# Designing a minibinder against an HTH-type transcriptional regulator

The target is an HTH-type transcriptional regulator.

Target sequence: MNIQLDQIFNSLADSTRRDILKRLVRKELSVSEVAEPYDMSLAAVSKHLKVLERASLLGRRRDGKKYILSADIEPLKKVDNWIDFYREFWEESFNKLDDYLIELQKEKEKKETKKNESRTS

Starting binder sequence: SRFGEEMLEKLQEARGYLDEAARRIAEGDADPETIAELLAKAIDLKEEVAEKYKTLSRIYPFLAEVLGRN

All structures and outcomes here are computed from predictions of the binding interface, not measured.

## Step 1: L56->M

The change L56->M, in the binder's second helix, leaves predicted binding about the same. Leucine rests against target F9 and I83, and methionine keeps both while also reaching W82 and W90. The wider reach brings no evident benefit, so the starting design stays.

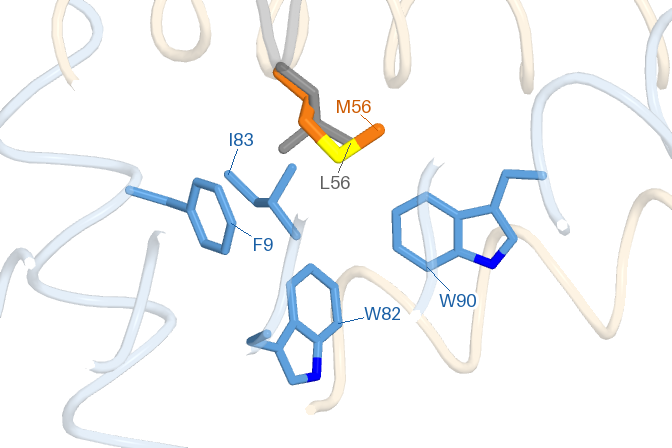
Binder L56->M with target F9, W82, I83 and W90, showing the old side chain in gray, the new in orange and target residues in blue. Dashes in these pictures mark polar contacts in a single prediction; the text goes by what most predictions agree on, which may be fewer bonds.

## Step 2: Y60->Q and F62->W

With Y60->Q and F62->W together in helix 2, predicted binding is improved. Tyrosine hydrogen-bonds to target D84, whereas glutamine, whose amide both donates and accepts, bonds to D80, D84 and R87. Tryptophan retains the phenylalanine's contacts with target L12, R18 and L21 and trades K22 for the nonpolar L76. Either change could be responsible, and both are carried forward.

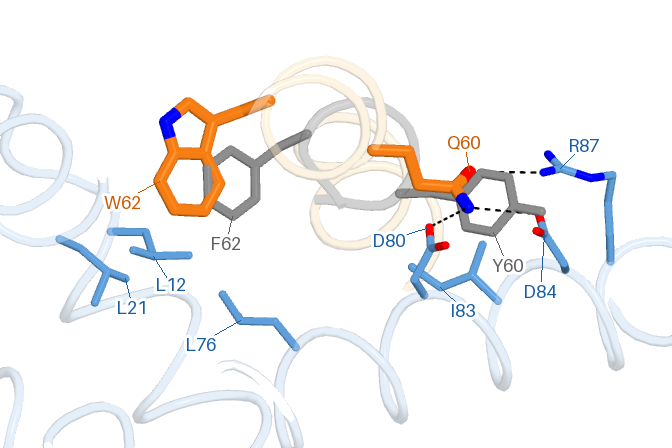
Binder Y60->Q and F62->W with target L12, L21, L76, D80, I83, D84 and R87.

## Step 3: G28->D

G28->D, in the loop between the helices, is expected to enhance affinity. Glycine has no stable contact, and aspartate only grazes target K111, but binder E27 gains a backbone hydrogen bond to that lysine. Aspartate may steady the loop or attract the positive charge. It joins Q60 and W62 in the best design so far.

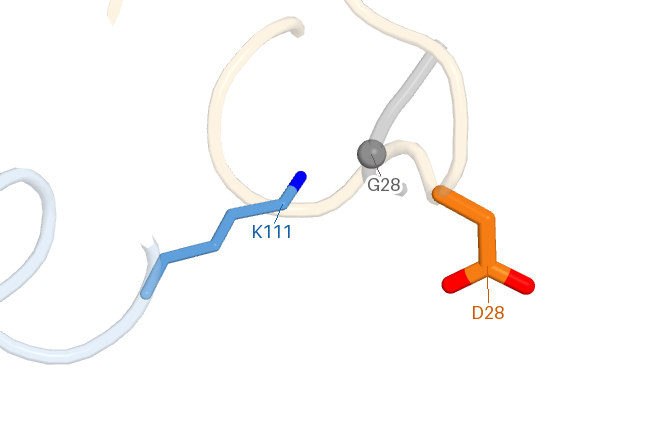
Binder G28->D beside target K111.

## Step 4: L63->A

L63->A in helix 2 makes the design less likely to bind, by the model. Leucine lies against target L76 and D80, while alanine hardly reaches D80. The shorter side chain probably leaves nonpolar surface uncovered, and leucine is kept.

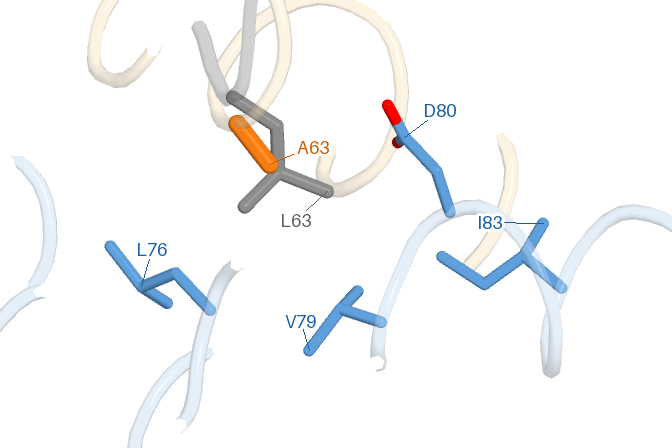
Binder L63->A with target L76, V79, D80 and I83.

## Step 5: S1->K and L63->F

Pairing S1->K at the N-terminus with L63->F greatly reduces predicted binding. Lysine gives up serine's contact with target L5 and merely brushes D6. Phenylalanine keeps target L76, loses D80 and adds L12, V79 and I83. This broader nonpolar contact does not explain the drop, and neither change can be singled out. Both are discarded.

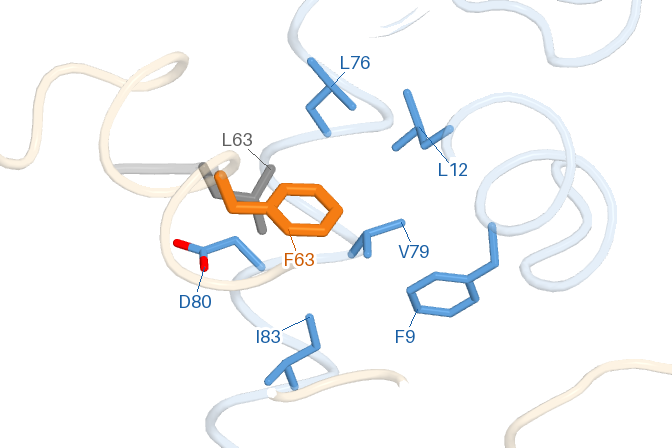
Binder L63->F among target F9, L12, L76, V79, D80 and I83.

## Step 6: A26->R and L63->I

After A26->R, at the end of helix 1, and L63->I, predicted binding is essentially unchanged. Alanine only skims target K111, whereas arginine makes a backbone hydrogen bond to it and a salt bridge to E107, though binder E27 loses its own bond. Isoleucine exchanges target L76 for V79. Gains and losses may cancel, and the best design so far stands.

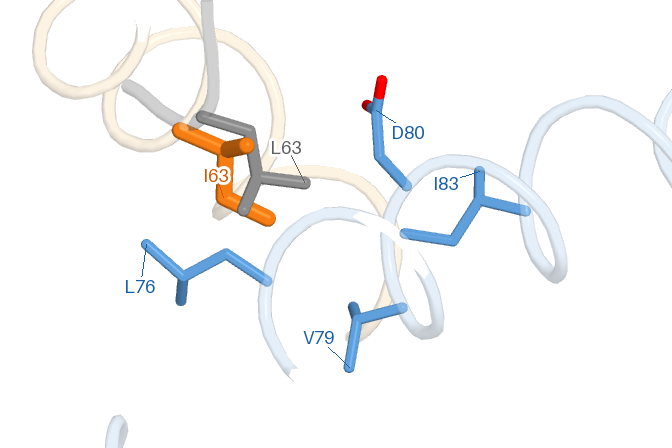
Binder L63->I with target L76, V79, D80 and I83.

## Step 7: R24->W and V66->L

R24->W in helix 1 and V66->L in helix 2 are together expected to reduce affinity. Binder position 24 remains at the fringe of target K111, and leucine meets target K22 and V25 just as valine does, so the local contacts explain little. Elsewhere, binder Q60 loses its hydrogen bond to target D80, which may contribute. Neither change is kept.

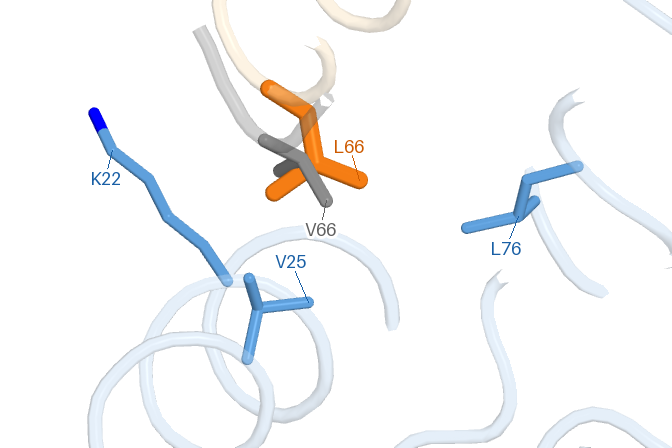
Binder V66->L near target K22, V25 and L76.

## Step 8: D19->A and W62->F

With D19->A in helix 1 and the reversal W62->F, the design is far less likely to bind, by the model. Alanine cannot make aspartate's hydrogen bond to target Y100. Phenylalanine loses target L76 and, lacking the indole NH, the hydrogen bond to the backbone of R18. Both losses plausibly matter, and the pair is dropped.

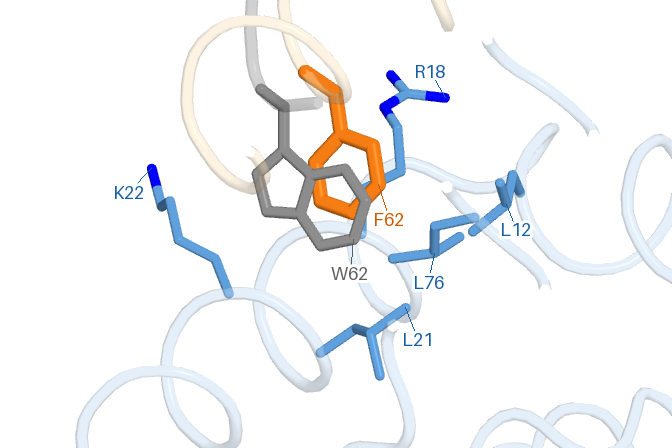
Binder W62->F with target L12, R18, L21, K22 and L76.

## Step 9: R69->G

R69->G, in the binder's C-terminal tail, reduces predicted binding. Arginine forms a salt bridge with target D80, while glycine has no lasting contact. The missing charge pair is the likely cause, perhaps along with a floppier tail, and arginine stays.

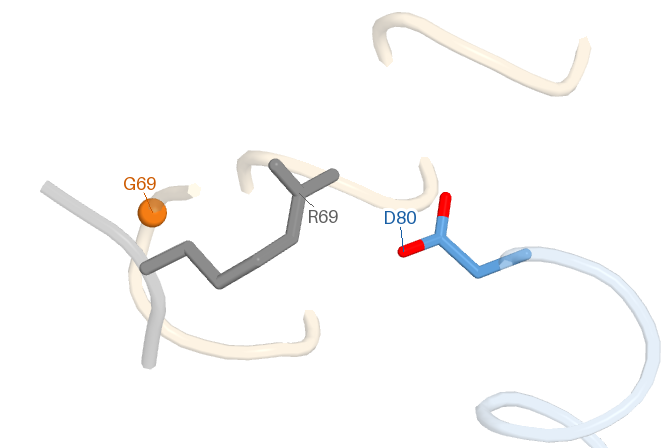
Binder R69->G beside target D80.

## Step 10: L56->M and Q60->N

Combining L56->M with Q60->N is expected to lower affinity. Methionine adds target W90 to leucine's F9 and W82. Asparagine, one carbon shorter than glutamine, still touches target I83 but loses the hydrogen bonds to D80, D84 and R87. Since methionine alone is neutral in step 1, the shortened amide is the likelier cause. Neither change is adopted.

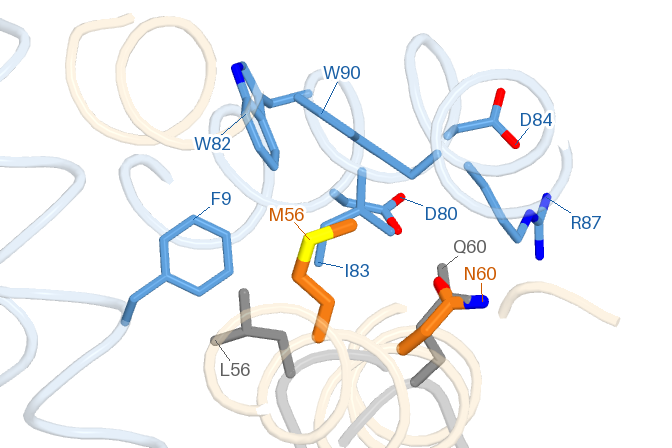
Binder L56->M and Q60->N with target F9, D80, W82, I83, D84, R87 and W90.

## Step 11: V66->D

On changing V66->D, predicted binding falls sharply. Valine sits against target K22 and V25, but the variant cannot be placed reliably on the target, so its contacts are unknown. A carboxylate probably suits this partly nonpolar spot poorly, despite the nearby lysine. Valine is retained.

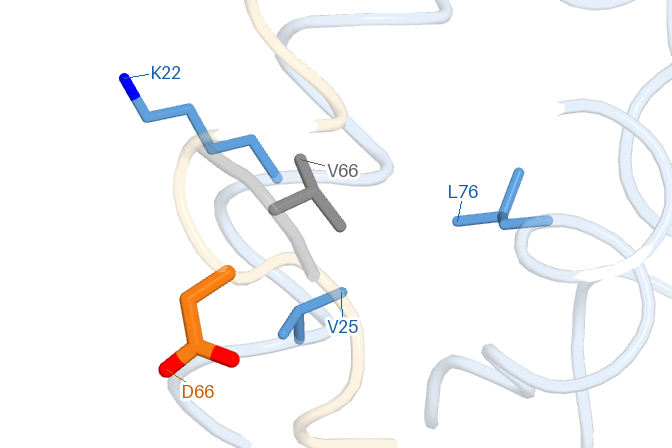
Binder V66->D, laid onto the earlier design's pose, with target K22, V25 and L76.

## Step 12: D28->K and I59->A

D28->K in the loop and I59->A in helix 2 leave the design less likely to bind, by the model. Alanine loses isoleucine's hold on target F9 and L12. Lysine, like aspartate, has only glancing contact with target K111, but now the charges are alike. Lost packing, repulsion or both could be at work, and both changes are set aside.

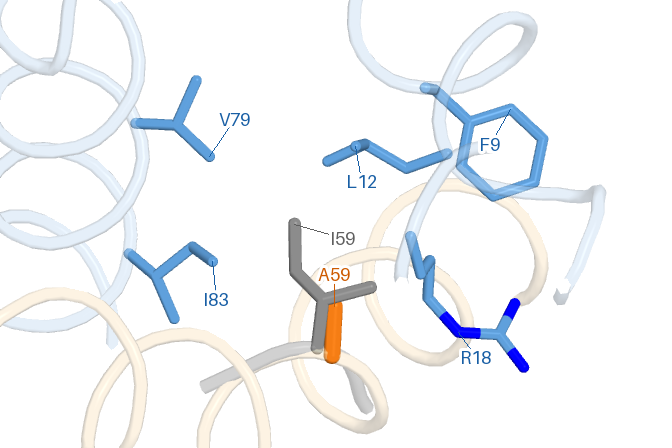
Binder I59->A with target F9, L12, R18, V79 and I83.

## Step 13: D19->Y and L67->K

A large loss of affinity is expected from D19->Y with L67->K, near the end of helix 2. Tyrosine leans on target Y100 without aspartate's hydrogen bond. Lysine forms a salt bridge with target D80 but abandons leucine's contacts with L76 and K77. The new charge pair apparently cannot repay these losses, so binder D19 and L67 remain.

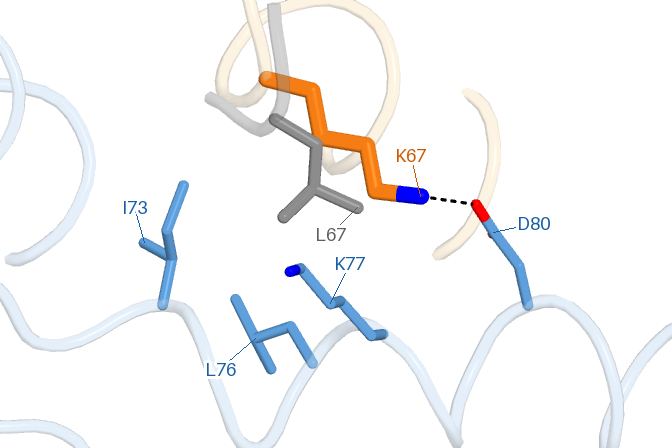
Binder L67->K with target I73, L76, K77 and D80.

## Step 14: I59->Y

With I59->Y alone, predicted binding is reduced. Tyrosine stays on target L12, hydrogen-bonds to its backbone and reaches R18, but loses isoleucine's contact with F9. Binder F3 also leaves target F9. Covering that ring may matter more than the added hydrogen bond, and isoleucine is kept.

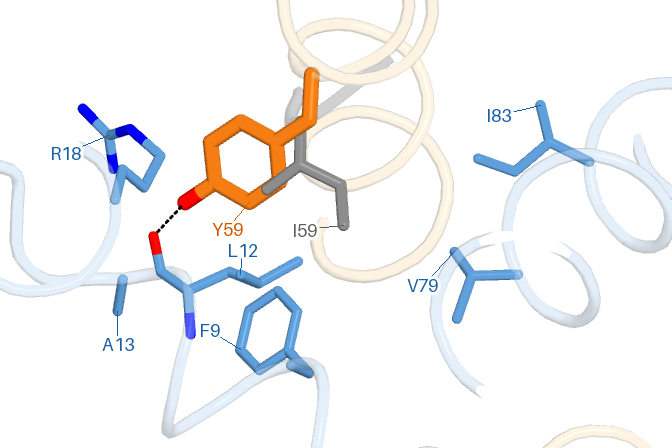
Binder I59->Y among target F9, L12, A13, R18, V79 and I83.

## Step 15: S1->Y and E65->Y

S1->Y plus E65->Y in helix 2 makes binding much less likely, by the model. The first tyrosine extends serine's contact with target L5 to M1, N2 and W82. The second still touches target K22 but cannot form glutamate's salt bridge, and binder Q60 loses its bond to target D80. These polar losses may outweigh the added packing. Neither change goes forward.

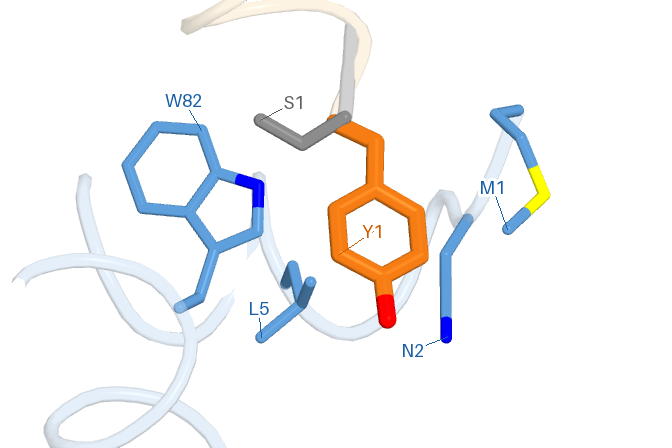
Binder S1->Y with target M1, N2, L5 and W82.

## Step 16: A50->G and W62->F

A50->G in helix 2, together with W62->F, is expected to reduce affinity. Glycine nearly loses alanine's contact with target F94 and tends to destabilize helices. Phenylalanine picks up target K22 but again forfeits L76 and the bond to the R18 backbone. This fits a preference for tryptophan without isolating it, and both changes are rejected.

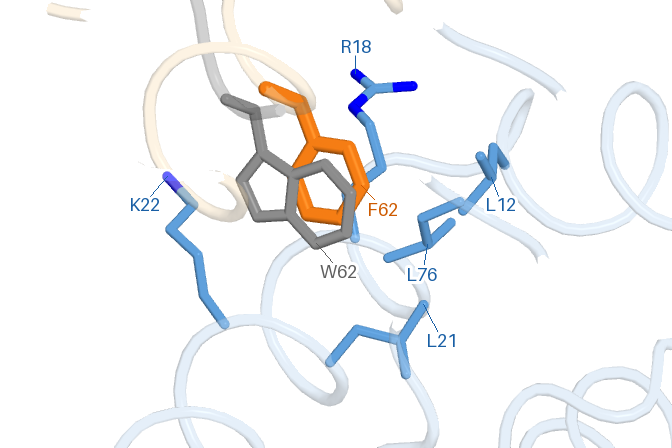
Binder W62->F near target L12, R18, L21, K22 and L76.

## Step 17: V66->A

V66->A strongly reduces predicted binding. Valine fits against target K22 and V25, whereas alanine scarcely reaches V25. As no charge is introduced, the result suggests that valine's nonpolar bulk itself matters. The change is not kept.

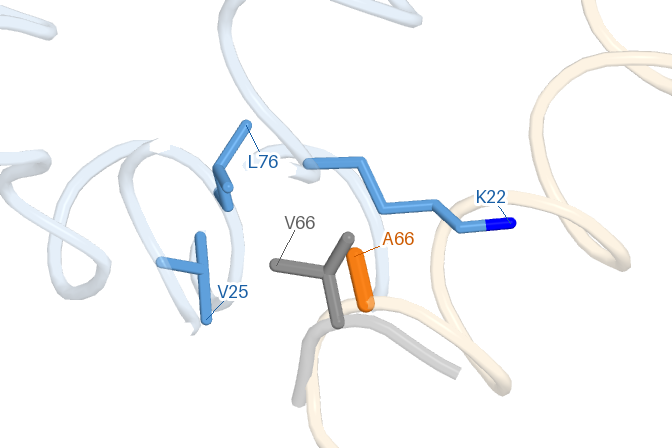
Binder V66->A with target K22, V25 and L76.

## The final design

The best design overall comes from step 3 and carries G28->D, Y60->Q and F62->W. By the model, it is far more likely to bind than the starting design, and its interface is predicted with confidence.

Final binder sequence: SRFGEEMLEKLQEARGYLDEAARRIAEDDADPETIAELLAKAIDLKEEVAEKYKTLSRIQPWLAEVLGRN

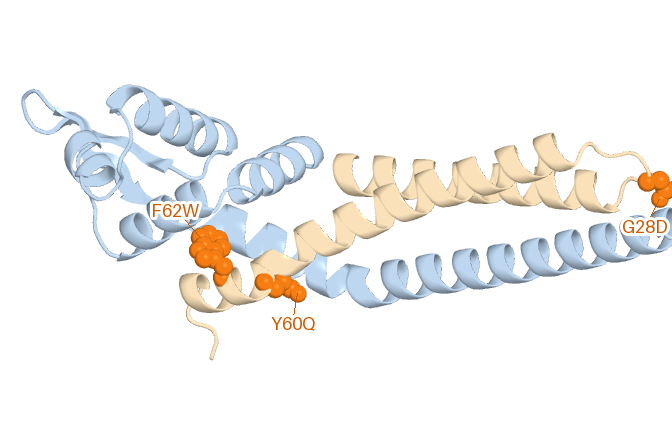
The final complex, with the target in pale blue, the binder in pale orange and side chains that differ from the start as orange spheres.

## What this target wants from a binder

The predictions favor closely fitted nonpolar side chains late in binder helix 2: I59 on target F9 and L12, a medium aliphatic residue at 63 near target L76 and V79, and V66 on target K22 and V25. Paired changes also support binder L67 on target L76, and binder W62, which combines packing with a hydrogen bond to the target's R18 backbone.

Among the binder's polar residues, the favored set is Q60, long enough to bridge target D80, D84 and R87; R69 opposite target D80; and D28 near target K111. Less directly, the results support binder E65 opposite target K22 and binder D19 bonded to target Y100. Binder M7, L11, L18, L39 and I43 cover the target's nonpolar stretch from W90 to L104, though no step tests them.

The predictions argue against trimming binder positions 59, 63 or 66 to alanine, placing a charge at 66 or probably 67, shortening Q60, and giving up the salt bridges near the binder's C-terminus. Designs with aromatic residues at binder positions 1, 59 or 63 also fare worse, so touching more of the target is not enough to improve predicted binding.